The starting design is an 82-residue helical minibinder set against a bacterial transposase IS200-like domain-containing protein.

Target sequence: MTNHRKKLKDETNRLKNWDYGSNAAYFITICTTNRNPFFGEIENAKMHLTDIGEIANQYWSDIPDHFPFVKLDAFVIMPDHVHGIIIIDKQIHPNNRVIQPNQFGPQSKNLGSIVRGFKAGVTKYARMNDIEFKWQSRYHDHIIRNEKSFYRIRKYIIDNPKNW

Starting design: MRERRERQYARAVELLRELLALARETGAYSPEIREAKARFLRERGYTSDELSDAVQRVKLVAAGVMTEEEAEEFLRKAIERQ

This is the structural model for those sequences.
Amino acid sequence: MTNHRKKLKDETNRLKNWDYGSNAAYFITICTTNRNPFFGEIENAKMHLTDIGEIANQYWSDIPDHFPFVKLDAFVIMPDHVHGIIIIDKQIHPNNRVIQPNQFGPQSKNLGSIVRGFKAGVTKYARMNDIEFKWQSRYHDHIIRNEKSFYRIRKYIIDNPKNW
Amino acid sequence: MRERRERQYARAVELLRELLALARETGAYSPEIREAKARFLRERGYTSDELSDAVQRVKLVAAGVMTEEEAEEFLRKAIERQ
């Protein structure tokens, strides 16, 4: 028990110091304030998007255009939240001395900057079009540790409208 | 600042543990969870956002996406980012 408990605690401590600019797959959940269903409704296990829901869908899909080191996997726009898998996959070629347009500091090449950019884009659209909309102040992330977890999370995302 | 964050973390963990215990008996999508949410909003001083966050974590645990221990650690990280 003692050695086993110490090993588990050490692994937890390593996660506390995670560099969210690191190559990994991240499960993201972002909720609207008070769980207001700004993005639409579910009917017959299918999501029907509002205008702001369509914008959230488009802007999520557009993330790699703003962050070329990002790859997307499954995502879903639900009435009051968004789930998605963001894959950070930075590549450094020894023979590629041309600085890719690295106008980003270390803080801009991380999960926090990606999610903040997405949230801000949706909020700006709503404001400019007089649409009532507000996110919760935070988001939730979970580092996907292995292939089994990855497929379980993907299934959870795909099944989200069915389980509404 | 540190003292406030520790109280916030303790409060969030208490909420999560109570809802996890209820979900083990009734299911994460049960009427009992919805009723507990409404009661905690009215009587326990939790905000709607706190309650929604906790219920979302309960659903993730029920789906096998994370363990209960991982959900608690996630709360600590979320609070540390504030």

The binder's third helix lies across the target's strands, with Asp49 reaching target loop residues Asn34 and Gln136. Binder Leu60 and, in the next loop, Val65 rest on target Phe27 and Tyr156, while Arg81 of the fourth helix pairs with target Asp141. Every structure and change in binding here is computed, with nothing measured.

What does p.Asp49Arg + p.Ala63Ser do to this parent sequence? It is predicted to be damaging, and the mutant has no reliable placement. Binder Asp49 had hydrogen-bonded to target Gln136 and the Asn34 backbone, and Ala63 had touched target Tyr156. Arginine probably cannot replace a short hydrogen-bond acceptor, though either edit could be responsible.

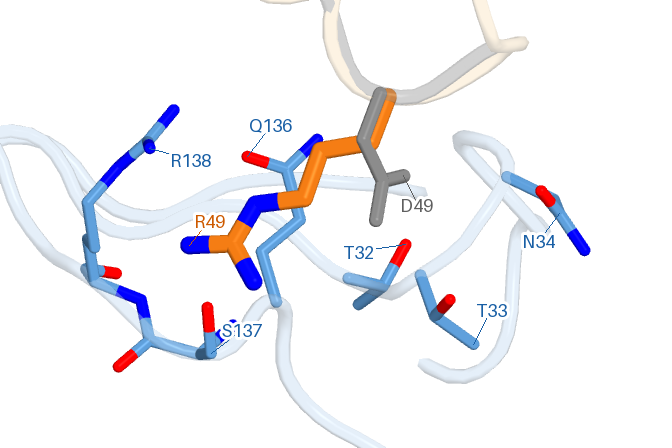
The p.Asp49Arg edit is laid onto the parent's pose near target Asn34 and Gln136, with the old side chain gray, the new orange and the target blue. In every panel, a dashed line is a polar contact in that particular model; the description keeps to bonds found in a majority of the models.

How does p.Val58Phe, in the third helix, fare? It is predicted to be tolerated, without gain, and is not kept. Neither side chain keeps a hold on the target. The binder shifts, however, so that its Tyr29 meets target Tyr156 while its Gln56 and Leu60 let go of that ring.

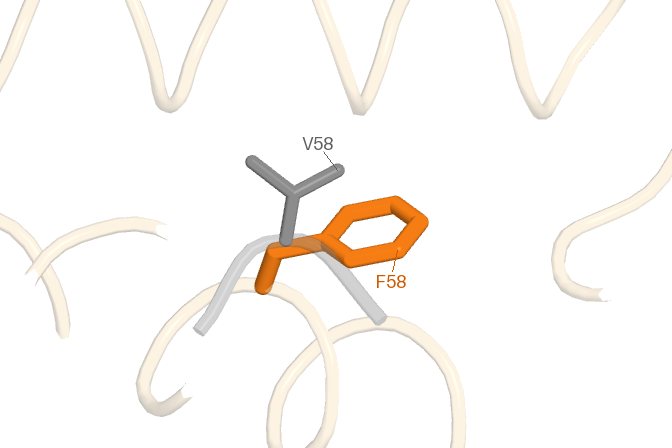
The p.Val58Phe edit has no target residue close enough to draw.

What about p.Asp49His + p.Asp53Thr? The modelled interaction gets weaker. The two aspartates had hydrogen-bonded to target Asn34, Gln136 and His140, and the mutant cannot be docked with confidence. Losing those bonds is a plausible cause, but the edits cannot be judged separately.

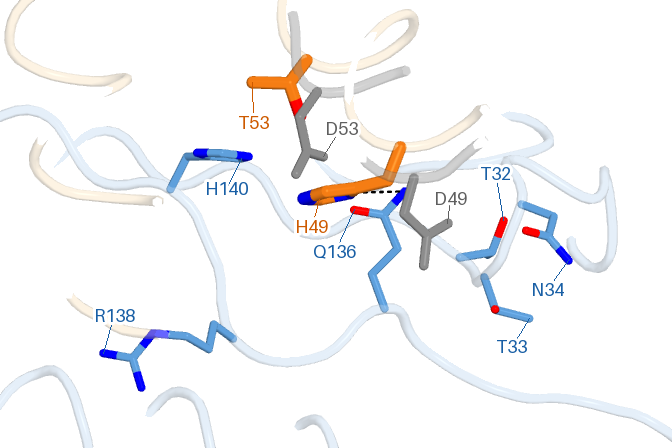
Here p.Asp49His + p.Asp53Thr appears with target Asn34, Gln136 and His140.

Does p.Leu20Glu + p.Asp49Glu make a difference? The pair is predicted to be damaging, leaving the binding geometry uncertain. Glutamate keeps the charge at 49 but may be too long for the bonds to target Asn34 and Gln136. Leu20, in the binder's first helix, had no regular target contact, so a charge there might instead disturb the fold.

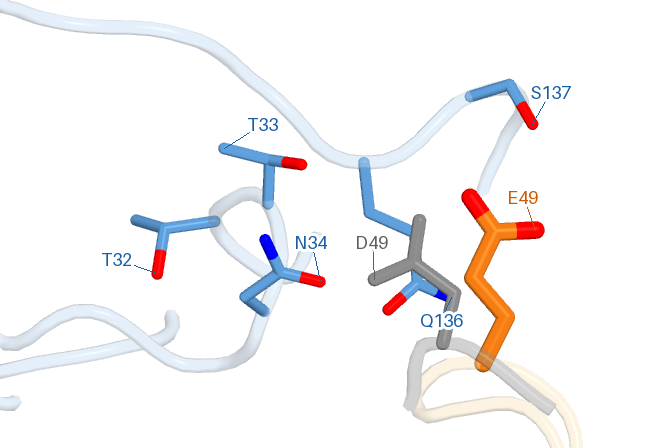
The p.Asp49Glu edit is shown beside target Thr33, Asn34 and Gln136.

What follows from p.Lys59Leu + p.Leu60Pro? A weaker modelled interaction, with no dependable pose. Removing binder Lys59 takes a like charge away from target Arg35, but Leu60 had covered target Phe27 and Tyr156. Proline tends to break helices, making it the likelier, though unproven, culprit.

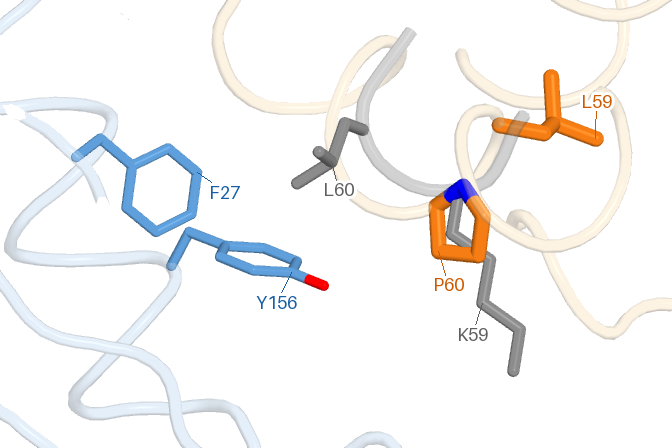
This view shows p.Lys59Leu + p.Leu60Pro with target Phe27 and Tyr156.

And p.Gln8Glu + p.Leu60Glu? This mutant is predicted to be advantageous and becomes the parent sequence. Binder Glu60 still lies against target Phe27 and Tyr156 and adds a hydrogen bond to target Thr29, suggesting that the site suits a carbon stem with a polar tip. Position 8, in the first helix, has no lasting contact before or after, though its contribution cannot be excluded.

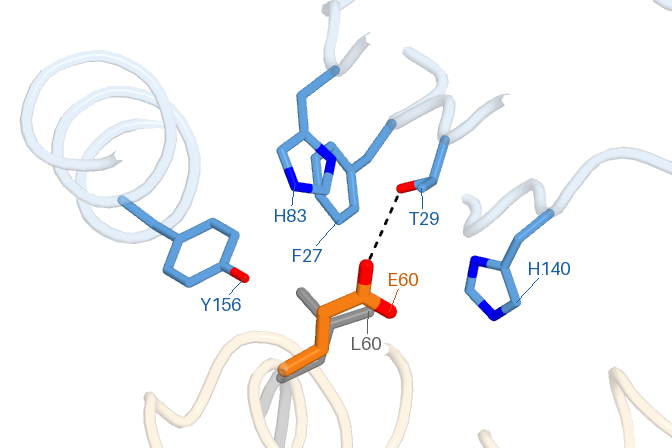
The p.Leu60Glu edit sits among target Phe27, Thr29 and Tyr156.

What does p.Glu69His do in the fourth helix? The modelled interaction is essentially unchanged, and the parent sequence stays. Glutamate only grazes target Leu8 and histidine only brushes target Thr12, so this position seems peripheral.

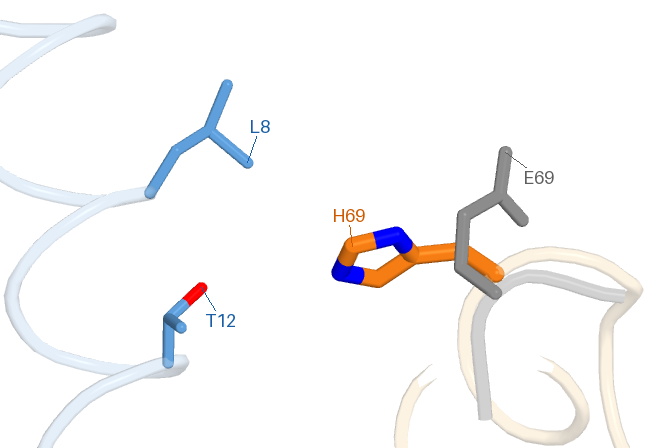
The p.Glu69His edit is drawn with target Leu8 and Thr12.

How does the target respond to p.Gln56Asp? The modelled interaction gets stronger, and the edit is carried forward. In the third helix, Gln56 had touched target Thr29 and hydrogen-bonded to target His83 and Tyr156. Aspartate trades these for a salt bridge with target Arg35, while binder Lys77 gains one with target Asp141. The charge pairs apparently outweigh the losses, which include the bond from binder Glu60 to target Thr29.

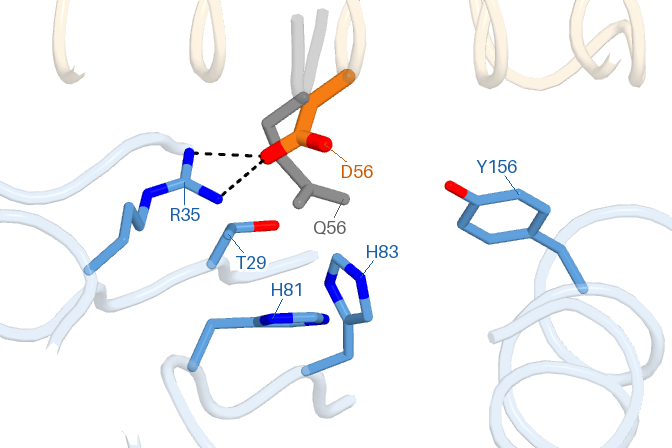
Target Thr29, Arg35, His83 and Tyr156 surround p.Gln56Asp.

What happens with p.Glu60Arg? It is predicted to be severely damaging, and no convincing complex emerges. Leucine and glutamate both fit against target Phe27 and Tyr156. Arginine may be too long for that space, or its positive charge unwelcome there.

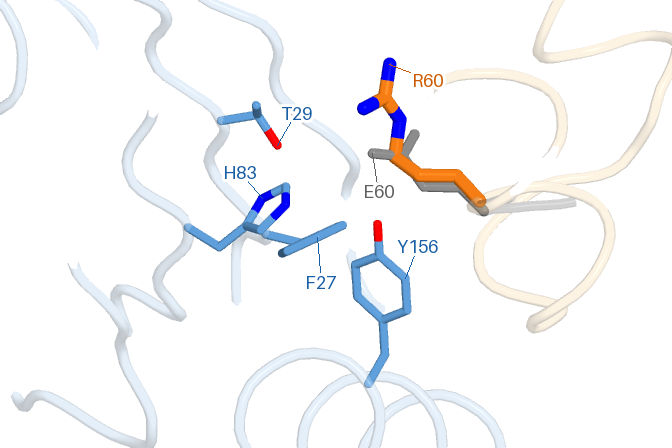
The p.Glu60Arg edit is shown with target Phe27, His83 and Tyr156.

Where does p.Asp53Phe + p.Ala78Gly lead? To a weaker modelled interaction. Binder Phe53 contacts target Cys31, Gln136 and His140 but gives up aspartate's hydrogen bond to His140. Binder Ala78 had leaned on target Arg138 and bonded to it through its backbone, whereas glycine hardly reaches it and may loosen the fourth helix. Either loss could matter.

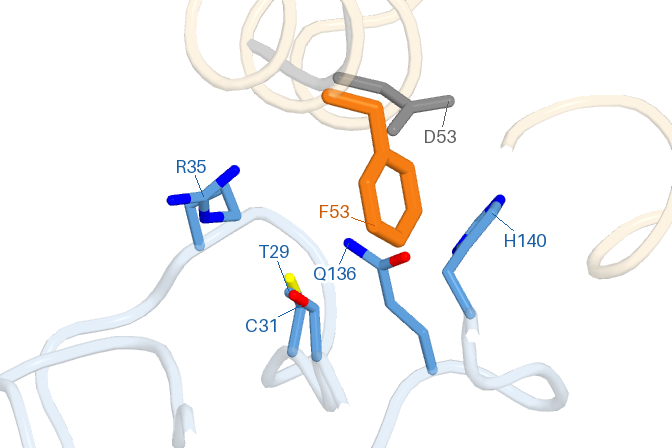
The p.Asp53Phe edit appears beside target Cys31, Gln136 and His140.

What of p.Asp53Asn? It is predicted to be tolerated, about level with the parent sequence, and is not adopted. Asparagine hydrogen-bonds to target Arg35 and Gln136 in place of His140, suggesting that a small polar group can serve here without a charge.

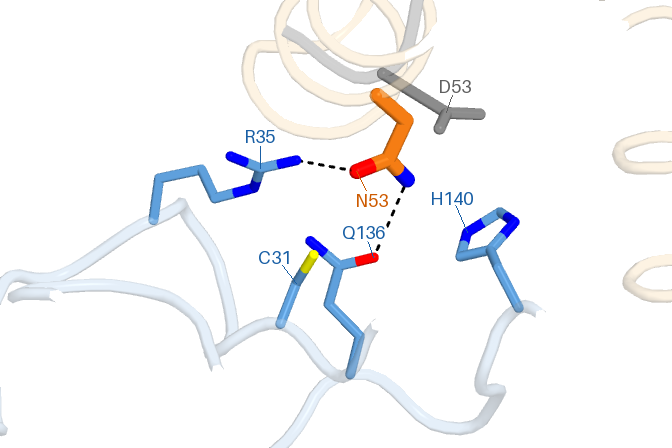
Target Arg35, Gln136 and His140 frame p.Asp53Asn.

Does p.Glu70Phe matter? The modelled interaction gets much weaker, and the binder has no trustworthy position. Glu70, in its fourth helix, had only skimmed target His142, so the contacts do not explain a loss this large.

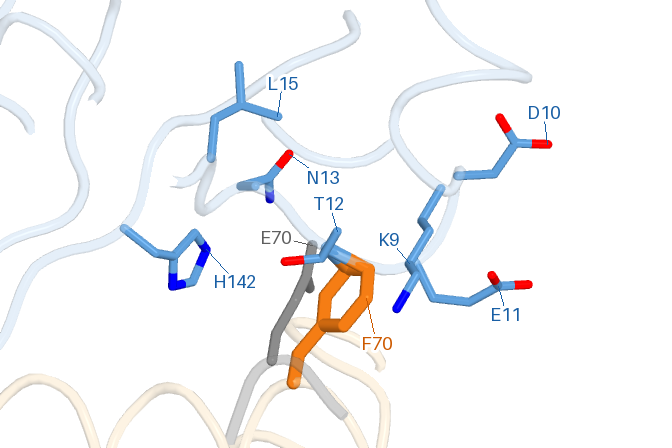
The p.Glu70Phe edit is drawn near target Thr12, Leu15 and His142.

How does p.Asp53Trp compare? It is predicted to be damaging. Tryptophan rests on target Cys31 but drops the hydrogen bond to target His140, and binder Asp49 loses its bond to the target's Asn34 backbone. Aromatic bulk seems a poor exchange for polar contacts here, consistent with the phenylalanine mutant.

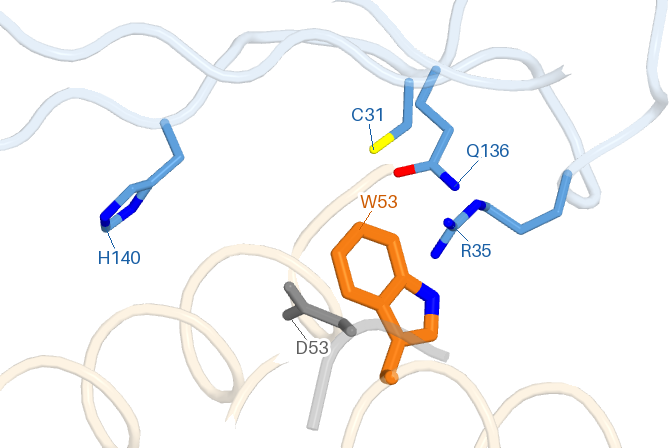
This close-up shows p.Asp53Trp with target Cys31, Arg35 and His140.

What comes of p.Tyr29Met, in a binder loop? The modelled interaction weakens. Both side chains touch target Asn163, although binder Ala78 no longer nestles against target Arg138. A rigid ring may support the pose better, but the contacts offer little explanation.

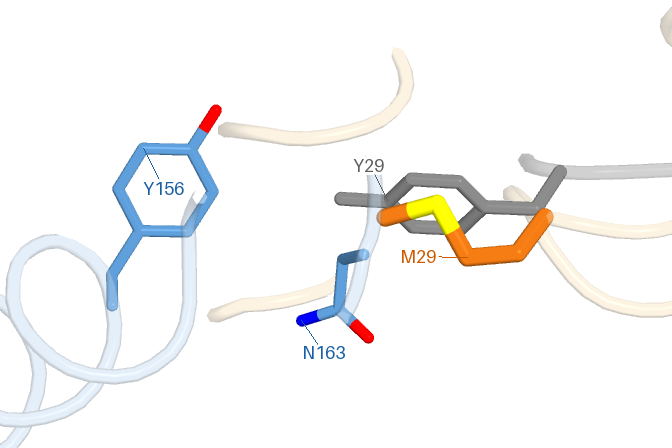
The p.Tyr29Met edit is pictured with target Tyr156 and Asn163.

And p.Val65Thr? It is predicted to be highly damaging, with no settled binding mode. Binder Val65 had sat against target Phe27, Ile153 and Tyr156, its backbone bonded to target His142. Threonine has nearly the same shape, so the likely cost is burying a hydroxyl in a hydrophobic patch.

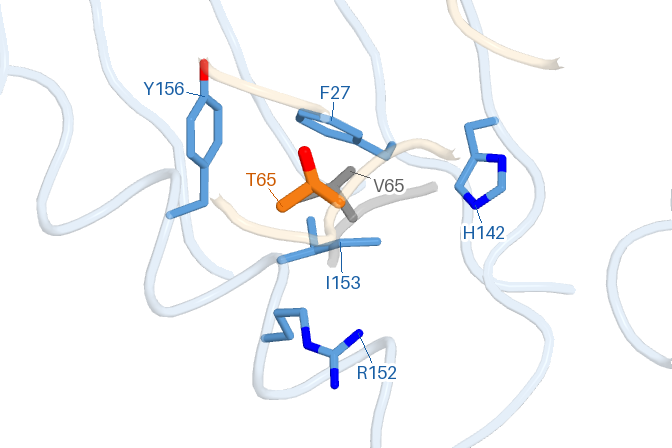
Target Phe27, Ile153 and Tyr156 are shown around p.Val65Thr.

What does p.Phe74Val bring? The modelled interaction gets much stronger, and the edit is kept. In the fourth helix, Phe74 had spanned target His140, Asp141 and His142, whereas valine touches just the histidines. Binder Asp53 swaps its hydrogen bond to target His140 for a salt bridge with Arg35, binder Glu8 pairs with target Arg138, and binder Met66 reaches target Phe27. The smaller side chain may let the whole binder seat better.

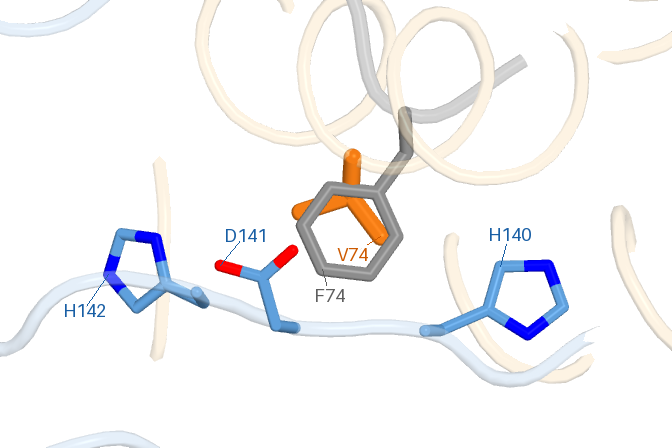
The p.Phe74Val edit lies beside target His140, Asp141 and His142.

The best design of the series carries p.Gln8Glu + p.Gln56Asp + p.Leu60Glu + p.Phe74Val and is predicted to bind far better than the start.

Final design: MRERREREYARAVELLRELLALARETGAYSPEIREAKARFLRERGYTSDELSDAVDRVKEVAAGVMTEEEAEEVLRKAIERQ

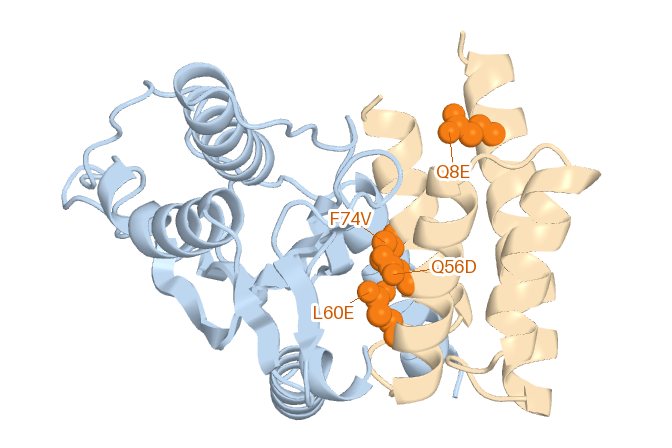
The whole final complex shows the target in pale blue, the binder in pale orange and the side chains that differ from the start as orange spheres.

What, then, does this target want? The predictions favor short acidic side chains along the binder's third helix: Asp49 facing target Asn34 and Gln136, and Asp53 and Asp56 facing target Arg35, with asparagine tolerated at 53. Against target Phe27 and Tyr156, they favor hydrophobic Val65 and the stem of Glu60. On the binder's fourth helix, they favor compact Val74 over the target's histidines, Glu70 near target Arg145, and basic Lys77 and Arg81 beside target Asp141, though those last two binder positions go untested. In the binder, they favor keeping Tyr29 and avoiding arginine at 60, a hydroxyl at 65, aromatic bulk at 53, 70 or 74, and probably proline within the third helix.